Client: A loop phenylalanine, hugged by binder side chains, stands out on my target, a peptidase inhibitor family I36 protein from Actinomycetes.

The target is: MTKKLHAALVTAAAAAALLAAPGASAQAVADGYDRCPADHYCLFSGLDGTGDIVALQDDTPNLAAVGMDDRAKSDWNRTGYWINLWSDADYTGCMAVTSPGGKGNFFSSFRDFFSSVEIDEPNGMSC

My starting minibinder is: MKYKEPKFYPIAPQSDDEEGIYIYKENEGGELTEEFVKFELKEEKDAYVYYFNVDGEDYFLKIKKKK

Here is the predicted structure of the unmutated complex.
Amino acid sequence: MTKKLHAALVTAAAAAALLAAPGASAQAVADGYDRCPADHYCLFSGLDGTGDIVALQDDTPNLAAVGMDDRAKSDWNRTGYWINLWSDADYTGCMAVTSPGGKGNFFSSFRDFFSSVEIDEPNGMSC
Amino acid sequence: MKYKEPKFYPIAPQSDDEEGIYIYKENEGGELTEEFVKFELKEEKDAYVYYFNVDGEDYFLKIKKKK
């Protein structure tokens, strides 16, 4: 019932399928996070770094201007800074945070929720 | 030192947990430390309201529903 096709391909295709590092390269592209450039804060419209991406290096008072307002479901903070994620534009409403190096799917209530991003230490009202 | 309402901030990227949420809590020295807090969820018409207790004090997070 359960299929293990990927495991069989790995063992049987060691000679043929290894022509293009099949597992590593495909998984990196499929994960989508690797699209996030170094030293950027990236928001993704899909889970697990999939979907549309915006890569930010500065405070972004209106995510709608970059097409990511109320759409982000995952992030990767490749900066060395804290990131404040605000529920409303212009750093208003309430905020949640992503630590330096933080990465992953947003808590479900924070998916499709944020409208502005501030590169700063935590400094506002929590949600 | 006695802060009655220590500052805390929900962590945006984290796995869902049916019983709690991770926060960063500010200690008296201004450092943020990660803590898991149990909650009780009450769904309202226009919001999710998470009730929890930190260091004996009651708090809530009210997250407005957006599209």
């Amino acid at each position: 019932m359960t299929k293990k096709l990927h495991a069989a391909l790995v063992t049987a295709a060691a000679a043929a399928a290894l022509l293009a590092a099949p597992g590593a390269s495909a998984q990196a592209v499929a994960d989508g996070y690797d699209r996030c450039p170094a030293d950027h804060y990236c928001l993704f419209s899909g889970l697990d770094g999939t979907g549309d991406i915006v890569a930010l290096q500065d405070d972004t008072p209106n995510l709608a201007a970059v097409g990511m307002d109320d759409r982000a479901k995952s992030d990767w903070n490749r900066t060395g800074y804290w990131i404040n994620l605000w529920s409303d534009a212009d750093y208003t409403g309430c905020m949640a945070v992503t630590s330096p190096g933080g990465k992953g799917n947003f808590f479900s209530s924070f998916r499709d929720f944020f409208s502005s991003v501030e590169i700063d230490e935590p400094n506002g009202m929590s949600c | 030192m006695k802060y009655k309402e220590p500052k805390f901030y929900p962590i945006a990227p984290q796995s869902d947990d049916e019983e709690g949420i991770y926060i960063y809590k500010e200690n008296e020295g201004g450092e943020l430390t990660e803590e898991f807090v149990k909650f009780e969820l009450k769904e309202e018409k226009d919001a999710y309201v998470y009730y929890f207790n930190v260091d004996g004090e009651d708090y809530f997070l009210k997250i407005k529903k957006k599209k």

Consultant: That is target F107. Nearby, a binder loop pairs its backbone with the target's V97. Every structure and outcome here is computed, and none has been checked by experiment.

Client: Would you expect I21L to help this binder engage the target?

Consultant: No, predicted engagement seems unaffected. Either side chain rests against target F107 from the binder's first strand, so the two appear interchangeable. The starting design remains the baseline.

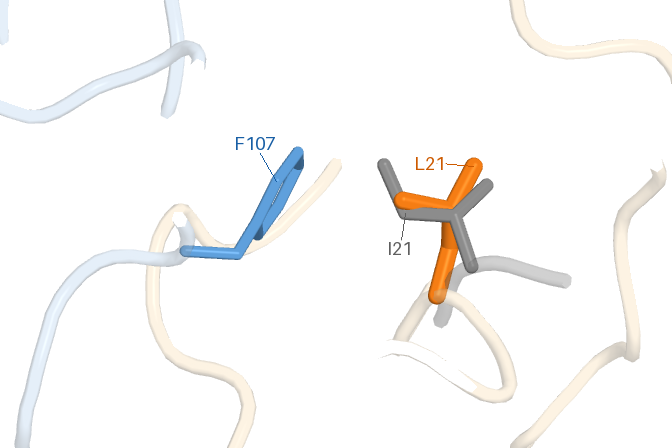
I21L beside target F107, with the old side chain gray, the new one orange and target residues blue. Each close-up shows one of several predicted models, with close polar atoms joined by dashes; the text goes by what most predictions agree on, which may be fewer bonds.

Client: True or false: D17P would cost the binder some binding.

Consultant: True, a loss is predicted. Binder D17 only grazes target F107, and proline makes no lasting contact, so the contacts explain little. Proline may restrict the loop unhelpfully.

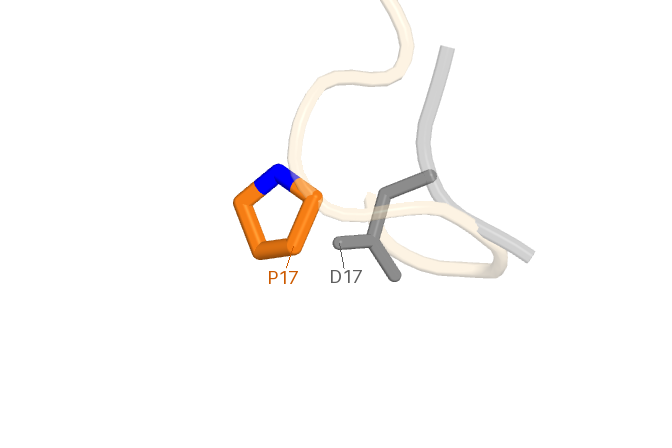
D17P, with the old binder laid onto the new pose and no target residue near enough to draw.

Client: Is the F39V candidate likely to gain or lose affinity?

Consultant: Likely neither; predicted affinity holds. The shorter valine no longer reaches target F107, which suggests this particular contact is dispensable.

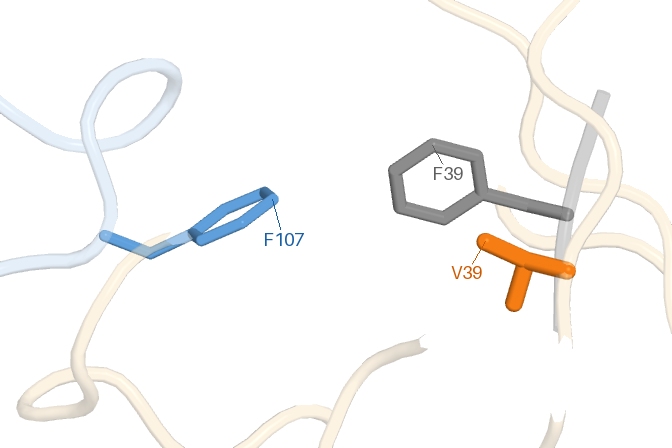
F39V beside target F107.

Client: What's the verdict on Y9F with Y24V?

Consultant: Neutral, with modelled binding unchanged. Binder F9 still lies against target M95, V97 and P122, and adds N123, G124 and S126. Binder V24 keeps target W82 and V97 but loses the hydrogen bond to S99. Either both edits are tolerated or their effects cancel.

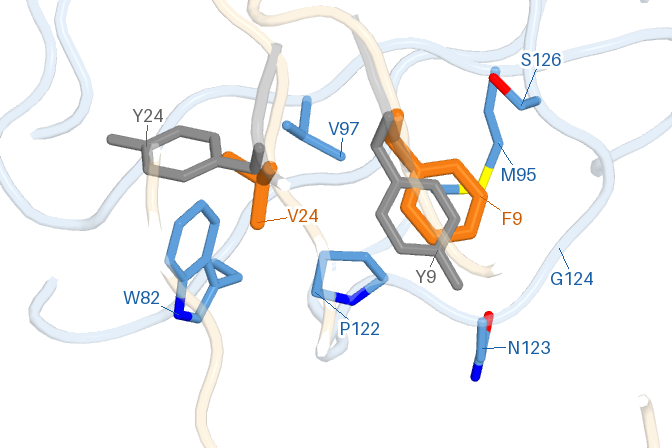
Y9F and Y24V among target W82, M95, V97, P122 and S126.

Client: Does F8V show enhanced affinity over the baseline?

Consultant: Yes, enhanced in the prediction. Binder F8, in the loop, touches target S126 and hydrogen-bonds to it through the backbone, while valine has no stable contact. The contacts don't explain the gain, but F8V joins the baseline.

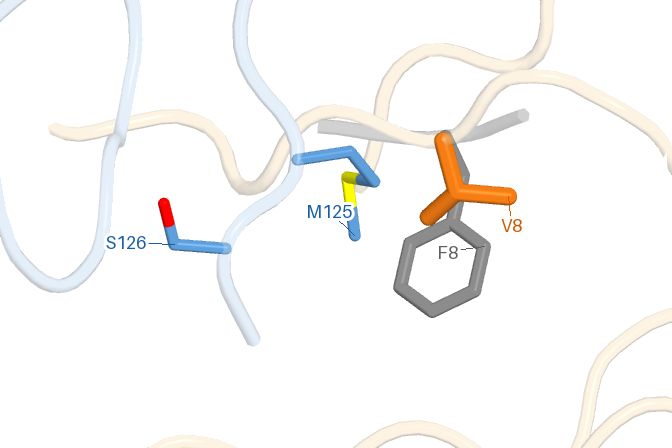
F8V near target M125 and S126.

Client: With Q14H, is binding tightened or loosened?

Consultant: Loosened, by the look of the model. Histidine gains a hydrogen bond to target D75 but gives up glutamine's backbone pairing with N105 and contact with F107. Binder Y9 also leaves its hydrophobic patch, so the new bond apparently cannot cover the losses.

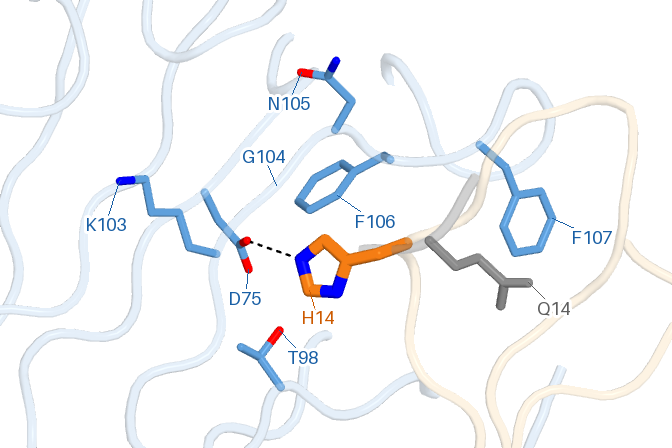
Q14H among target D75, T98, G104, N105, F106 and F107.

Client: Would you expect Y9K to help engagement?

Consultant: No, it is predicted to hinder it. The tyrosine ring covers target M95, V97 and P122, whereas lysine merely brushes V97 and F110. The pose moves, and binder P10 and A12 lose their backbone bonds to target V97. A charged side chain probably suits this greasy patch poorly.

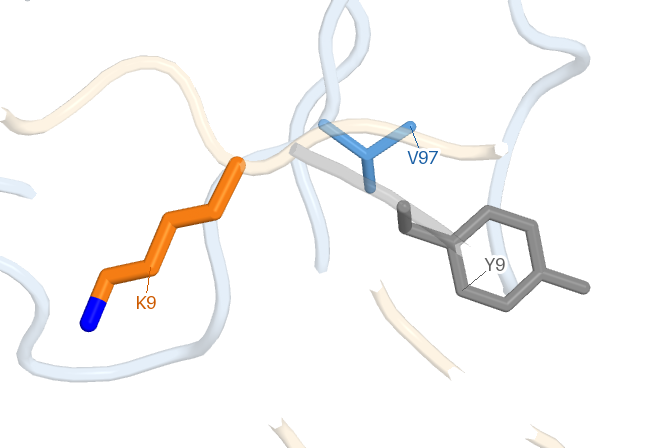
Y9K near target V97, with the old binder laid onto the new pose.

Client: True or false: A12Y would cost some binding.

Consultant: True, and the predicted loss is large. Binder A12 tucks against target F106 and F114 while its backbone bonds to V97 and F107. With tyrosine, no reliable arrangement emerges, plausibly because the ring overfills that pocket.

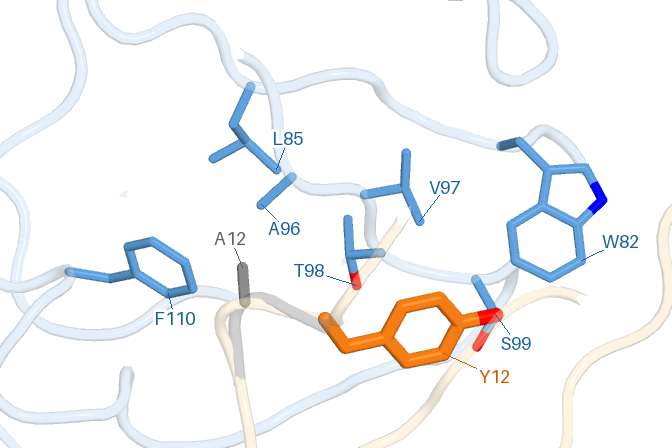
A12Y among target W82, L85, A96, V97 and F110.

Client: Assess whether P13Y with Y50L is likely to gain or lose affinity.

Consultant: It is expected to lose a great deal. Binder P13 sits against target T98, K103 and G104, and binder Y50 against target F107 and S109. The edited binder cannot be placed with confidence, and this candidate alone cannot apportion the blame.

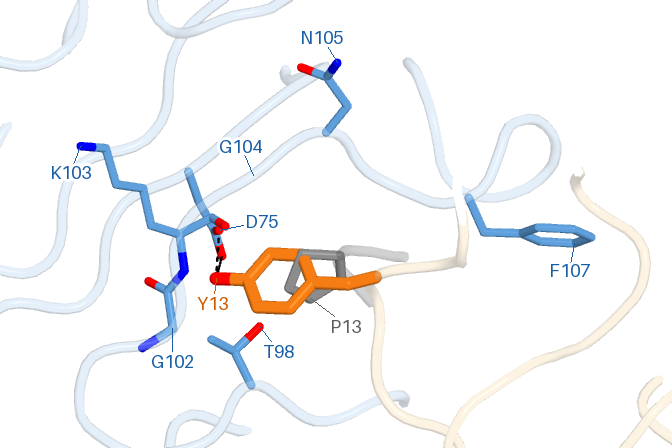
P13Y among target D75, T98, K103, G104 and F107.

Client: What's the verdict on Y9R with F60Y?

Consultant: Very unfavourable, with much weaker predicted binding. Arginine, like lysine, gives up the tyrosine's hydrophobic packing, and the pose shifts, breaking the same backbone bonds to target V97. Binder position 60 loses only a glancing touch on target C127. Arginine is the likelier culprit, though it isn't isolated.

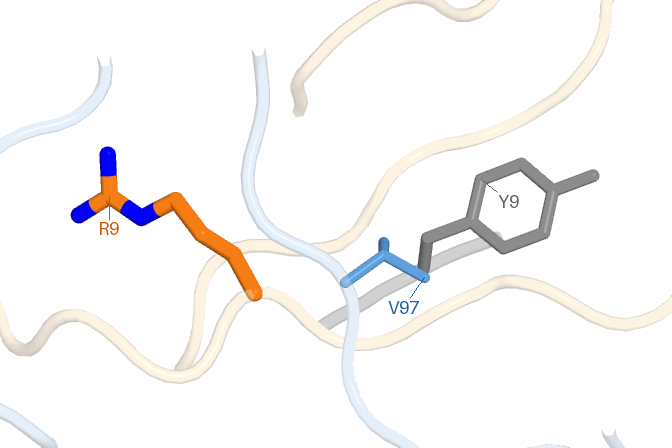
Y9R near target V97, with the old binder laid onto the new pose.

Client: Does L32W with F39I enhance affinity over the baseline?

Consultant: No, computed affinity is sharply diminished. Tryptophan, on the binder's second strand, meets target W82 and P122 just as leucine does, while isoleucine loses target F107. Since F39V loses that contact harmlessly, tryptophan's bulk is a suspect, but the contacts don't settle it.

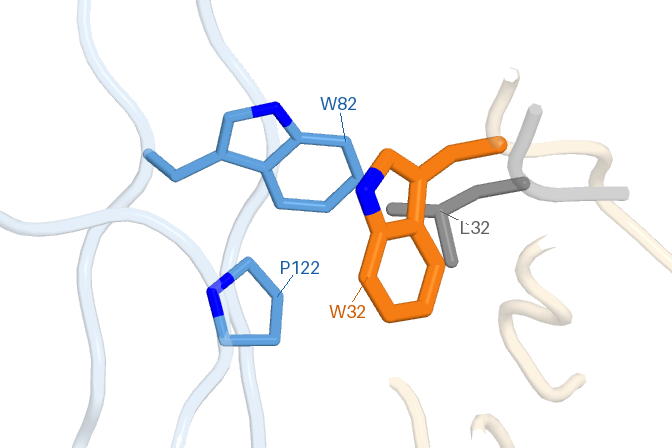
L32W beside target W82 and P122.

Client: With Y50L alone, is binding tightened or loosened?

Consultant: Loosened, the prediction says. Leucine, on the fourth strand, still touches target F107 but loses the contact and hydrogen bond with S109, having less reach and no hydroxyl. The drop is milder than when P13Y accompanies it, suggesting that P13Y adds harm in that pair.

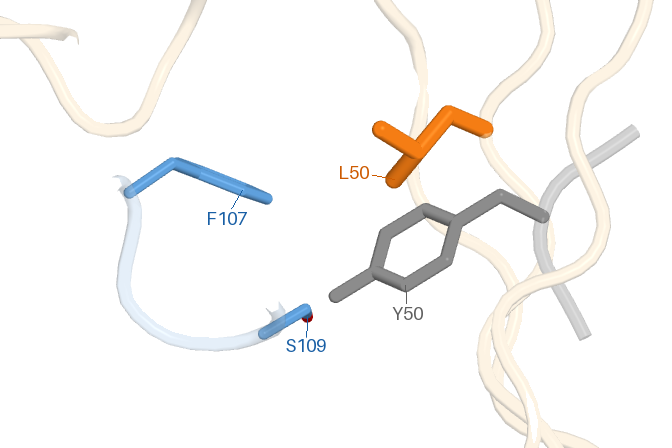
Y50L beside target F107 and S109.

Client: Would you expect Y24A with L61K to help?

Consultant: No, they are expected to hinder engagement severely. Alanine keeps target W82 but cannot reach V97 or S99. Lysine keeps leucine's contact with target C127 and adds a hydrogen bond to the S126 backbone, while binder Y50 slips off target F107. Lost hydrophobic cover may outweigh the new bond, though either edit could be responsible.

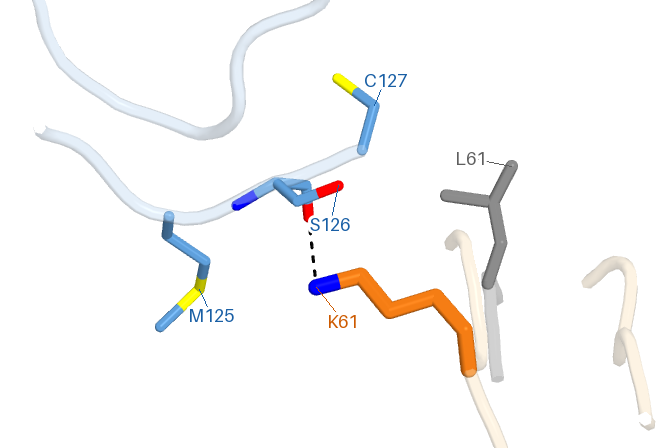
L61K near target M125, S126 and C127, with the old binder laid onto the new pose.

Client: True or false: A12V would cost some binding.

Consultant: True, modelled binding falls. Valine retains alanine's backbone bonds and its contacts with target F106 and F114, and also touches L85 and A96. More contact need not mean a better fit: given tyrosine's larger penalty, space at binder position 12 seems limited in this pose.

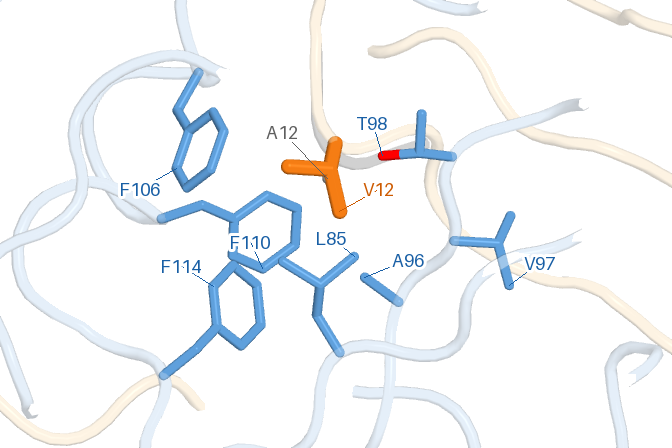
A12V among target L85, A96, V97, F106 and F114.

Client: Is P10Y likely to gain or lose affinity?

Consultant: Likely to lose it, on the prediction. Binder P10 touches target F110 and pairs with the V97 backbone. Tyrosine instead takes over the target's M95, V97 and P122 patch, displacing binder Y9, while binder I11 assumes proline's former role. This shifted arrangement apparently fits less well.

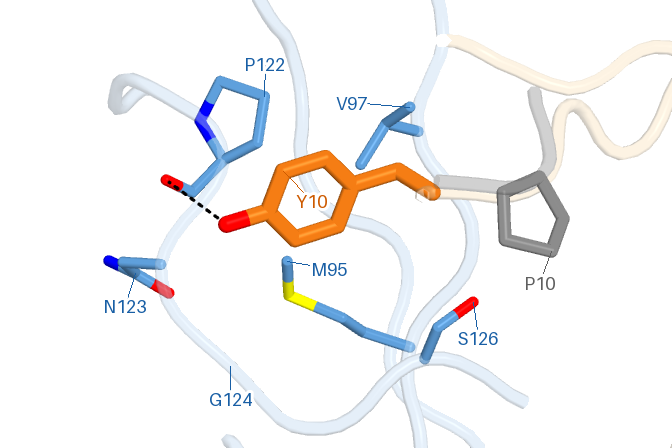
P10Y near target M95, V97 and P122, with the old binder laid onto the new pose.

Client: What's the verdict on I63Y?

Consultant: Unfavourable, with weaker binding predicted. Binder I63, on the fifth strand, nestles against target S109, F110 and F113. Tyrosine keeps the phenylalanines but trades S109 for C94. A compact aliphatic side chain may fit better beside the target's short helix.

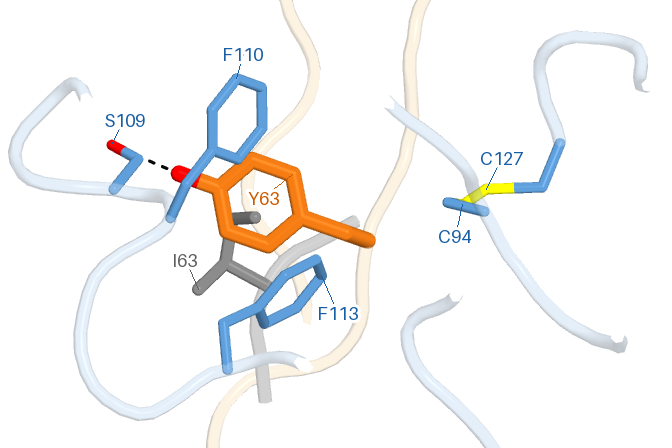
I63Y among target C94, S109, F110, F113 and C127.

Client: Does P13V with E18D show enhanced affinity?

Consultant: Yes, predicted affinity is enhanced, and both edits enter the baseline. Where proline lies against target T98, K103 and G104, valine enters the pocket lined by L85, A96, F106, F110 and F114, pairing its backbone with V97 and F107. The binder loop has slid by one residue: V13 takes A12's place, I11 takes P10's, and P10 replaces Y9 against target V97 and P122.

Unlike proline, valine has a backbone NH to donate, which may favor this alignment. Binder position 18 has no persistent contact before or after, but neither edit is tried alone, so the credit stays with the pair.

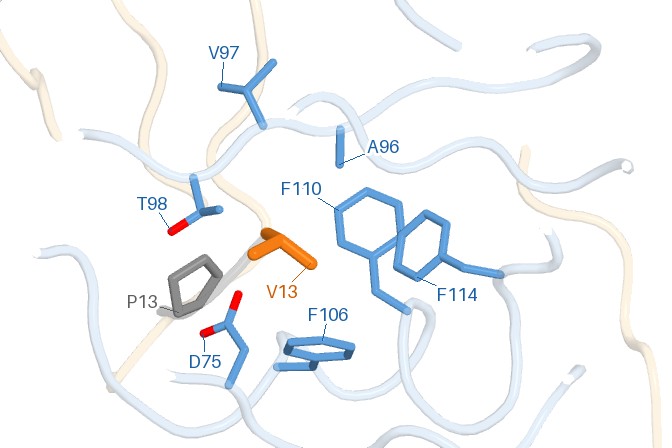
P13V among target A96, V97, T98, F106, F110 and F114.

Client: With Q14H on this baseline, is binding tightened or loosened?

Consultant: Loosened in the model here too. Binder Q14 now hydrogen-bonds to target D75 and T98. Histidine keeps only the D75 bond, and binder S15 loses its backbone pairing with target N105. That pairing disappears with histidine in both alignments, so flexible glutamine seems the better fit.

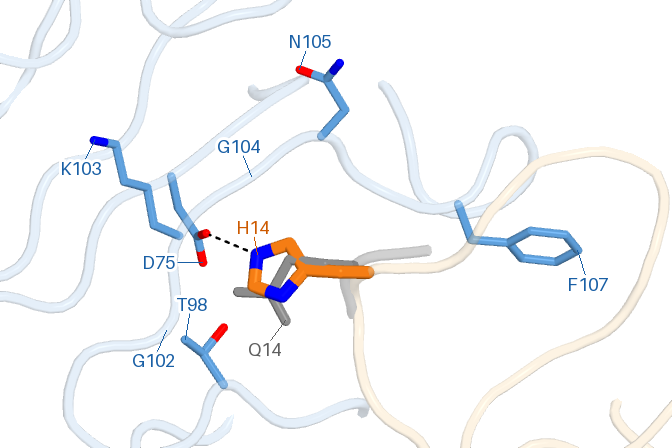
Q14H among target D75, T98, G102, K103, G104 and N105.

Client: Which design is best overall?

Consultant: The one carrying F8V, P13V and E18D, which has a confidently modelled interface and is predicted to bind far better than the start.

Its sequence is: MKYKEPKVYPIAVQSDDDEGIYIYKENEGGELTEEFVKFELKEEKDAYVYYFNVDGEDYFLKIKKKK

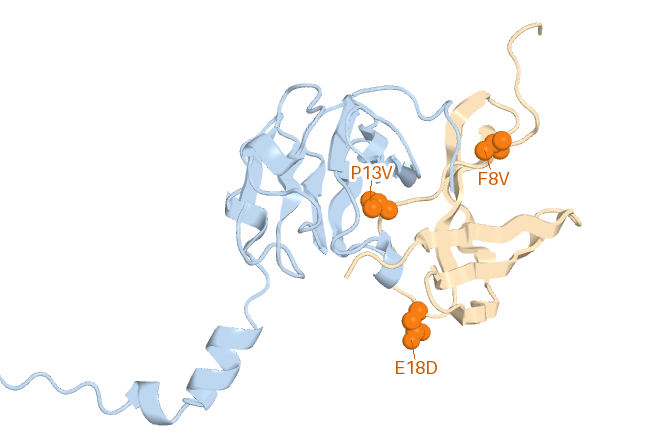
The final complex, with the target pale blue, the binder pale orange and side chains that differ from the start as orange spheres.

Client: So what does this target want from a binder?

Consultant: The predictions favor a loop whose backbone pairs with target V97, N105 and F107 and sets a small hydrophobic side chain against F106 and F114. Binder I11, V13 and S15 finally do that work, with Q14 bonding to target D75 and T98. Valine is also preferred to phenylalanine at binder position 8, for unclear reasons.

Around that loop, they favor hydrophobic cover for target W82, V97 and P122 from binder P10, Y24 and L32, a tyrosine at binder 50 spanning target F107 and S109, and a compact isoleucine at binder 63. Binder K66 keeps a salt bridge to target D70, though no edit probes it, and binder positions 21 and 39 show some tolerance.

They disfavor histidine at binder 14 and proline at 17. In the original loop alignment, they also disfavor positive charge at 9, tyrosine at 10 and added bulk at 12, and probably large aromatics at 13 and 32.